Redesigning a minibinder against YafK

The target is the murein L,D-transpeptidase YafK from Novosphingobium chloroacetimidivorans.

Target sequence: MRRFTPIVLLIVAGCSSAPLPPRPAPSSIAHAPRPALRADFLRVRKAARTLEVWSGRQLLLTVADIQLGPEPHGAKRFEGDGRTPEGRYRIDWRNPRSAYHLSLHVSYPTAAQVAAARAVGRSAGGLIMIHGQPNASPERIAGDWTDGCIAVSNREIETLWRLVPDGAEIEIVP

Starting binder: MLTEAEVYYEGYQLFNKFMKENQGIFTKEARKKLEKFLKENKETYEKFKKYFKGVFEKVKKGI

Modelled complex:
């Protein structure tokens, strides 16, 4: 092989793009441990059914086909309204022994949301989580089946658990 | 003097603080502190008692 080394060095220096050899198999390269990536921001897009995971300006992951409450349109206002919240919150605590595998707590409701609900004699609700599937039925349930929580697969919540520290911001949009 | 909404919100903030400190386990001690806070705000306590009982039951079920 004639020879990778000179071409690779020139390519690294930006000297030449051709004739580039076939890409080496990535599996033969020993990877140094990467610094642990930690997300600082999540964006849920309710209409798209996506959850994006960001570290600064870098998109780390998009989780597709997330599942919401049975009333998927409109922001949650009241306990029992079947709606998933909209707005800006934080992941403030988590439960490693959830009935839904693992769960991350979203800091809904805000003081303003509580005050708005109490102005009409209602509870704003709470205990909005991002979680996996029921422990008794770990296969993905069809449709929007939560009471306003955000459900993902068990594998996906395990990934979020590792990437998302407590204190991360979450924005939930229509 | 706190309003009804402020009592509710502070109670919920105390609950979330204790859940964070205890990795999702709402301890008996944390429950007592929350109940003491709510009782100190007697004008609103009876209105919110049923709500916090419901929260405690959901936590016991493993949300």
């Amino acid at each position: 092989m004639r020879r990778f080394t000179p071409i690779v060095l020139l390519i690294v220096a930006g000297c030449s793009s051709a004739p580039l050899p076939p890409r080496p198999a990535p599996s033969s390269i020993a990877h140094a441990p990467r610094p642990a990536l930690r997300a600082d921001f999540l964006r849920v897009r309710k209409a798209a059914r996506t959850l994006e995971v960001w570290s600064g300006r870098q998109l780390l992951l998009t989780v597709a086909d997330i599942q919401l409450g049975p009333e998927p349109h409109g922001a949650k206002r009241f306990e029992g309204d079947g709606r998933t919240p909209e707005g800006r919150y934080r992941i403030d605590w988590r439960n490693p022994r959830s009935a839904y595998h693992l769960s991350l707590h979203v800091s809904y409701p805000t003081a303003a949301q509580v005050a708005a609900a109490r102005a009409v004699g209602r509870s704003a609700g709470g205990l909005i989580m991002i979680h996996g599937q029921p422990n008794a039925s770990p296969e993905r349930i069809a449709g929007d089946w939560t009471d306003g929580c955000i459900a993902v697969s068990n594998r996906e919540i395990e990934t979020l658990w590792r990437l998302v520290p407590d204190g991360a911001e979450i924005e939930i949009v229509p | 003097m706190l309003t009804e909404a402020e009592v509710y919100y502070e109670g919920y903030q105390l609950f979330n603080k204790f859940m964070k400190e205890n990795q999702g386990i709402f301890t008996k001690e944390a429950r007592k502190k929350l109940e003491k806070f709510l009782k100190e705000n007697k004008e609103t306590y009876e209105k919110f008692k049923k709500y916090f009982k419901g929260v405690f039951e959901k936590v016991k079920k493993g949300i």

Every structure and binding outcome below is a computed prediction, and none has been measured.

The first variant makes three substitutions in the binder's first helix: Y8V, Y9E and N16K. Both tyrosines touch target V114, Y9 also reaches T110 and A111, and N16 hydrogen-bonds to target W93. Predicted affinity declines steeply from the starting design. No reliable pose emerges, and the loss cannot be assigned to one substitution.

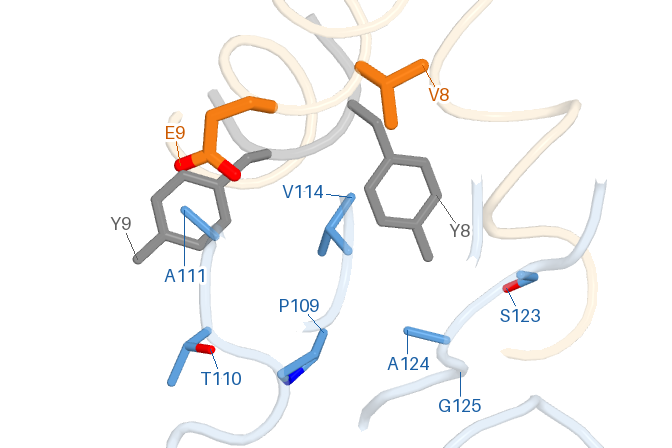
Y9E and Y8V near target T110, A111 and V114, with old side chains gray, new ones orange and target residues blue. These views use one predicted model apiece and draw its polar contacts as dashes; the text goes by what most predictions agree on, which may be fewer bonds.

Next come Y8H, Y12E and G62Q. Binder Y8 touches target V114, Y12 hydrogen-bonds to target H105 and the backbone of Y108 and L127, and loop residue G62 bonds backbone to backbone with target A99. In this binder, the trio sharply reduces predicted binding. Its placement becomes uncertain, perhaps partly because glutamate cannot replace a well-connected tyrosine.

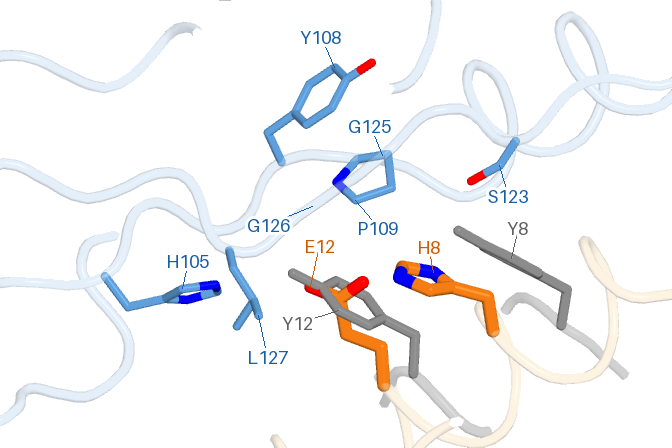
Y12E and Y8H near target H105, Y108 and L127.

Y8W, Y12T and I25D replace the same tyrosines, plus a loop isoleucine resting on target R97. The predicted verdict is a loss. The binder shifts: W8 meets target R118, D25 only grazes target P96 and R97, and T12 holds no lasting contact. Threonine is probably too short to do the tyrosine's job, though all three changes could contribute.

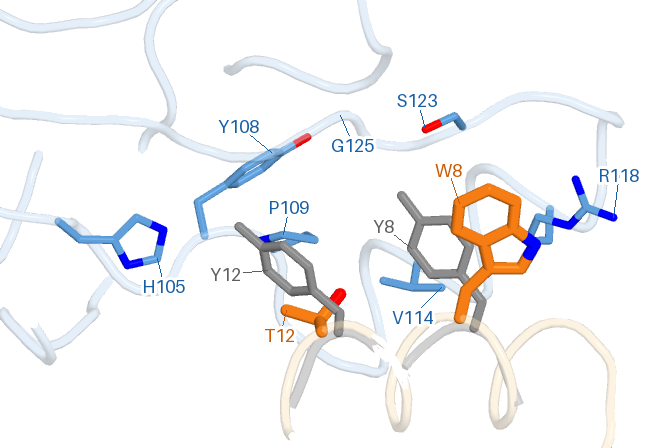
Y8W and Y12T near target H105, V114 and R118.

Y8V alone trims the side chain facing target V114. Predicted affinity improves, making this the running best. Valine keeps that contact, while binder Y12 trades its bonds to the target's Y108 and L127 backbone for one to G125, and settles against V114 and G125. In these surroundings, the smaller residue may let Y12 seat better.

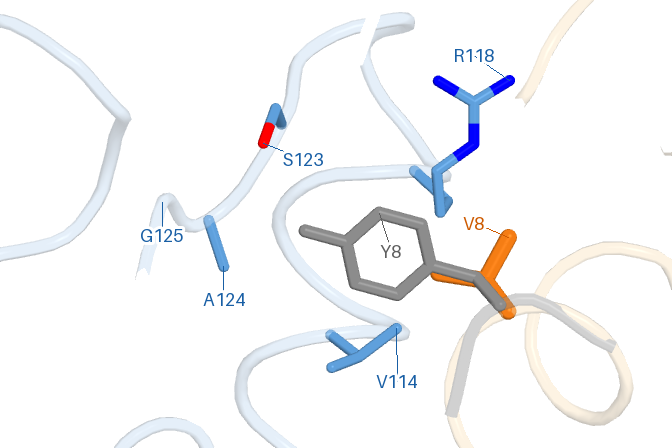
Y8V near target V114 and G125.

E4D, A5I and Y51W all surround target R118. Binder E4 forms a salt bridge with it, A5 lies against it, and Y51, on the third helix, hydrogen-bonds to it. Together they greatly reduce modelled binding and leave no dependable pose. The bulkier isoleucine and tryptophan may crowd the arginine.

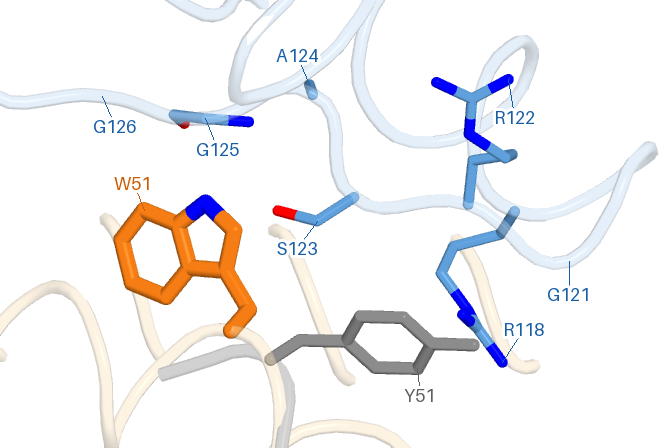
Y51W laid onto the earlier pose, near target R118, R122 and S123.

A5D puts an acid where alanine touches target A115 and R118. The computed verdict is neutral, so it is not kept. D5 gains a salt bridge to R118, but binder Y9 and Y12 lose touch with target V114, which may cancel the benefit.

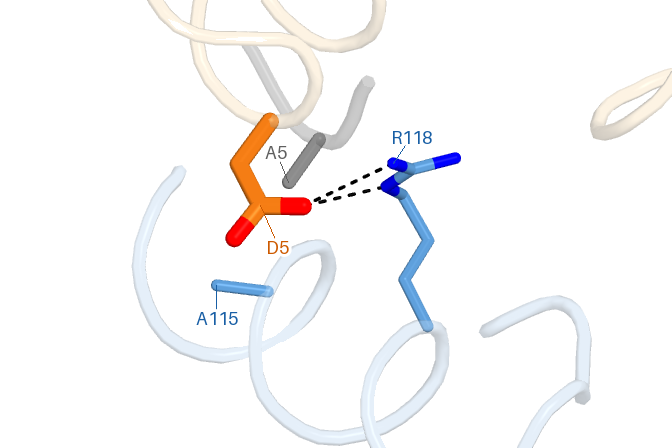
A5D beside target A115 and R118.

N16P and M19F change two first-helix residues lying against target W93, while G24Q replaces a loop glycine bonded to the backbone of target R94. Expected affinity falls far below the running best, with no clear pose. Proline tends to break helices, making it a plausible but unproven cause.

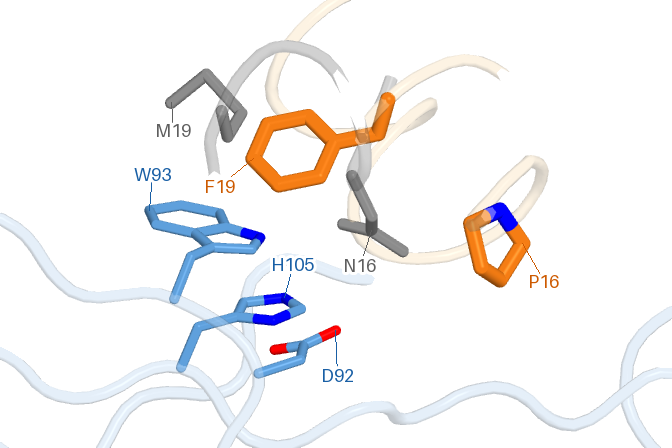
N16P and M19F laid onto the earlier pose, near target W93.

E4A replaces a first-helix glutamate that pairs with target R118. In this binder, it leaves predicted binding about the same, and E4 stays. Alanine scarcely reaches the arginine, suggesting that this salt bridge adds little.

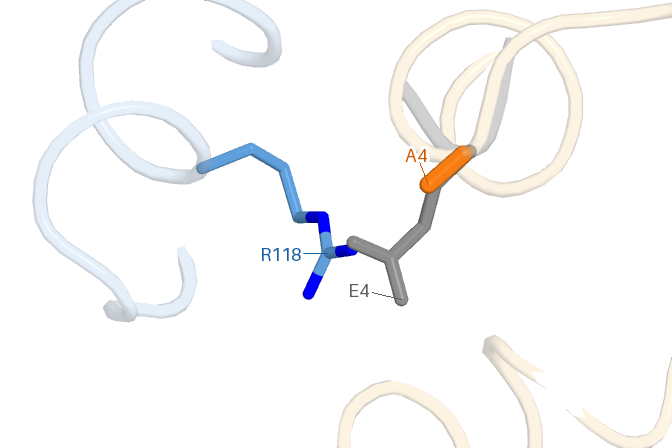
E4A beside target R118.

A5D returns with Q23E and A30S. Binder A5 touches target A115 and R118, loop residue Q23 skims target R94 through P96, and A30, on the second helix, has no stable target contact. The predicted verdict is a gain, and all three enter the running best. D5 bridges to R118 and binder K58 gains a bond to the backbone of target G126, while E23 and S30 add no contacts. Since A5D alone is neutral, its companions seem to matter, though their own contacts do not show how.

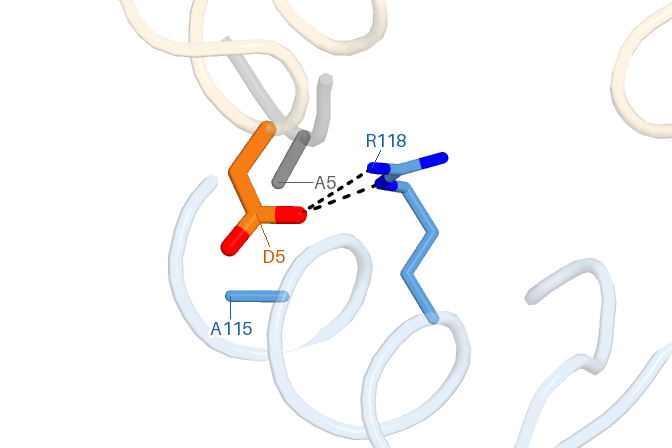
A5D with target A115 and R118.

F26V shrinks a binder loop residue with no persistent target contact. Predicted affinity declines from the running best. V26 brushes target N95, and the backbone of binder G24 gains a bond to it. These contacts do not explain the loss; the phenylalanine may support the binder's own fold.

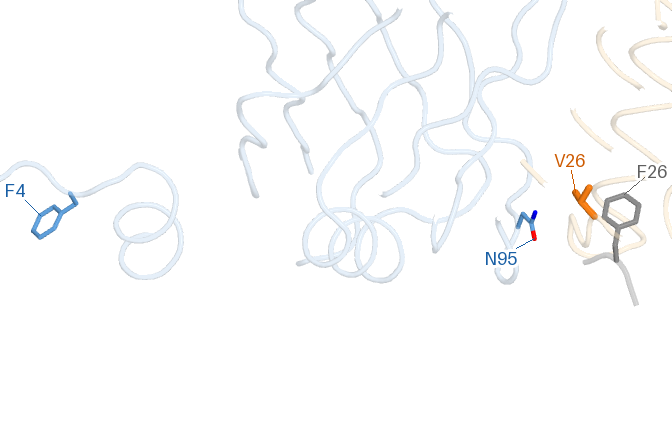
F26V near target F4 and N95.

M19I, Y51K and I63P alter three patches. Binder M19 touches target W93, Y51 engages target R118, R122 and S123, and the terminal I63 nestles against target Y100, L127 and M129. The combination strongly reduces predicted binding, and no pose is trustworthy. Lysine may repel the arginines, and proline may spoil the terminal fit.

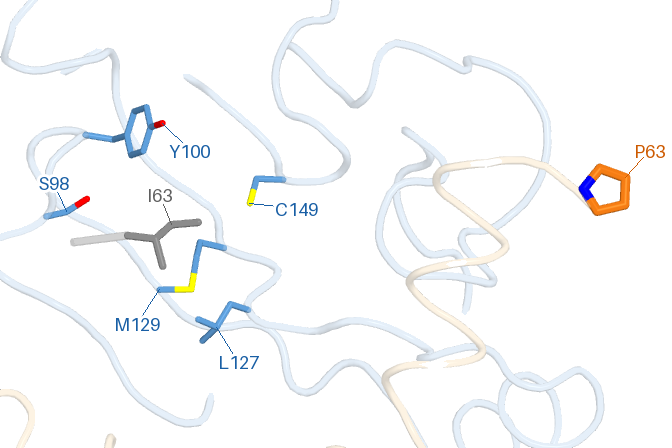
I63P laid onto the earlier pose, near target Y100, L127 and M129.

V8Q, G24T and Y51R follow. Binder V8 touches target V114 and R118, G24 lightly meets target W93 through N95, and Y51 hydrogen-bonds to R118. The modelled verdict is a heavy loss, without a settled pose. Positive charge at position 51 is again a suspect, although it is not tested alone.

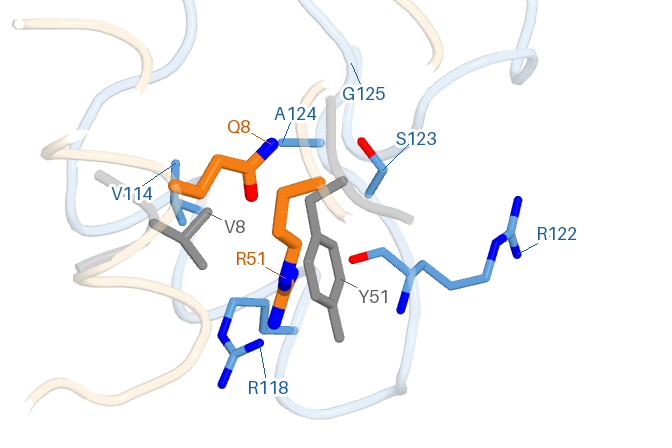
Y51R and V8Q laid onto the earlier pose, near target V114, R118 and R122.

K20I replaces a first-helix lysine that lies against target W93 and forms a salt bridge with target D166. Predicted affinity drops far below the running best. Isoleucine touches target D92 and W93 but cannot make the bridge, and binder Y12 loses its hold on target V114 and G125. Either the missing charge or that rearrangement could be responsible.

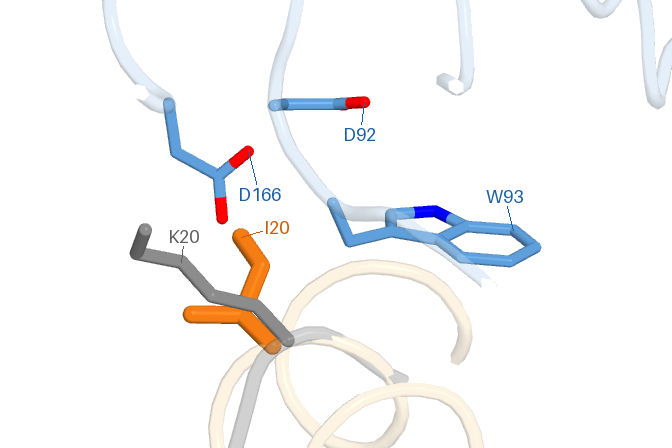
K20I near target D92, W93 and D166.

V55M lengthens a third-helix residue resting on target L127. It does not appreciably alter predicted binding and is set aside. Methionine keeps L127 and adds target G126, while binder N16 loses its packing against target W93. The site appears to accept either hydrophobic side chain.

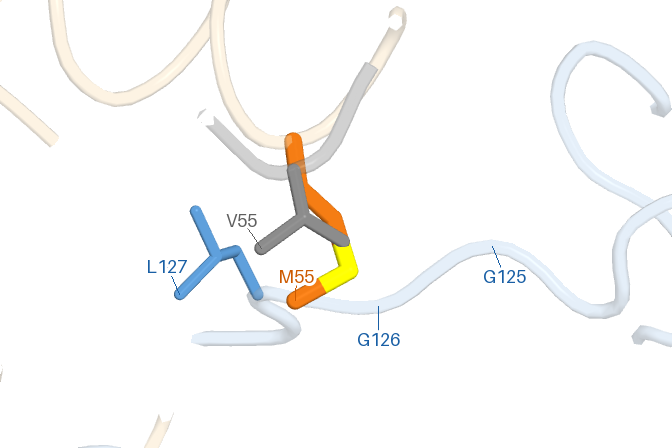
V55M near target G126 and L127.

V8Y, Y51E and F52Y come together. Binder V8 touches target V114 and R118, Y51 lies along target R118, R122 and S123, and its neighbor F52 makes no consistent contact. The predicted verdict is a gain, and this becomes the running best. E51 forms a salt bridge with R118, Y8 leans on the same arginine, and Y52 grazes target V114 and G125. Binder Y12 switches its backbone partner from target G125 back to L127. An acid plausibly suits this arginine-rich patch, but no substitution is isolated, and the preferred size at position 8 may depend on its neighbors.

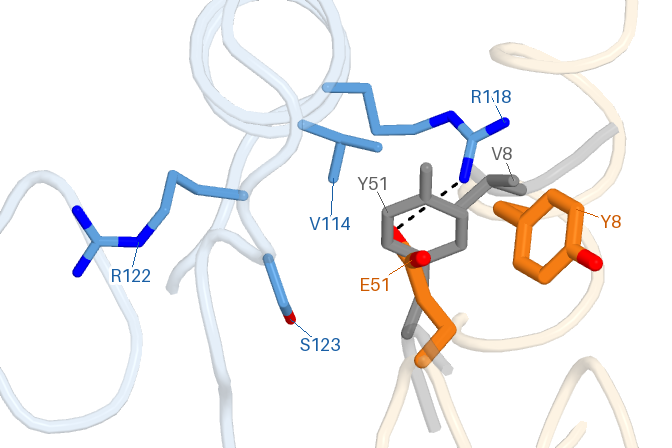
Y51E and V8Y near target V114, R118 and R122.

Next are Y9L, Q13N and K61I. Binder Y9 covers target T110, A111 and V114, while Q13 and K61 only brush target P109 and A99, respectively. Computed affinity declines sharply from the running best. The pose moves, with L9 retaining only A111, N13 out of steady contact and I61 meeting target Y100. Losing the broad aromatic ring may be part of the cost.

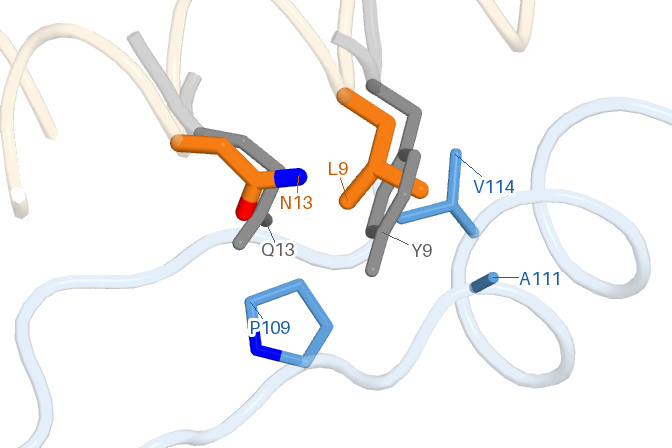
Y9L and Q13N near target P109, A111 and V114, with the old binder laid onto the new pose.

M19Y, Y52Q and K58M replace the methionine on target W93, the tyrosine near target V114, and the lysine bonded to the backbone of target G126 and L127. In this binder, they greatly reduce predicted binding, leaving no credible pose. Methionine cannot make lysine's side-chain hydrogen bonds, which is one possible cause.

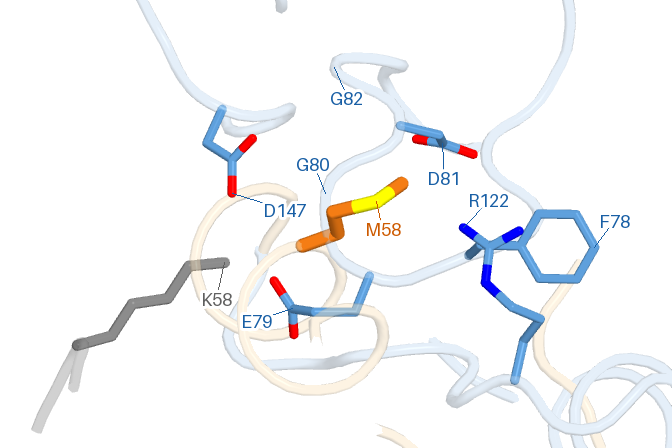
K58M laid onto the earlier pose, near target E79, D81 and D147.

The best design overall is the one produced by V8Y, Y51E and F52Y. It differs from the start by A5D, Q23E, A30S, Y51E and F52Y, with position 8 back at tyrosine, and is predicted to bind far better.

Final binder: MLTEDEVYYEGYQLFNKFMKENEGIFTKESRKKLEKFLKENKETYEKFKKEYKGVFEKVKKGI

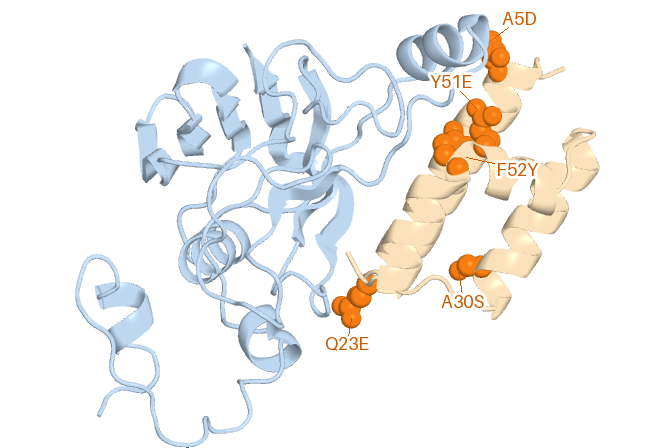
The final complex, with the target pale blue, the binder pale orange and side chains that differ from the start as orange spheres.

The predictions favor acids at binder positions 5 and 51, facing target R118, although both pay off only in combined variants and the acid at 4 seems dispensable. Position 8 accepts valine or tyrosine, depending on context. Tyrosines at 9 and 12 cover the target surface from P109 to V114, with Y12 also bonding to the target backbone.

Elsewhere, the favored design surrounds target W93 with binder N16, M19 and K20. That lysine is strongly preferred to isoleucine, even though its bridge to target D166 is absent from the final model. Target L127 is met by the binder's hydrophobic F15, V55 and I63, with K58 donating hydrogen bonds to the backbone there.

The predictions argue most directly against K20I and F26V. Less certainly, because the evidence comes from combined substitutions, they discourage a positive or bulkier residue at 51, loss of the tyrosine at 9 or 12 or the lysine at 58, and proline at 16 or 63.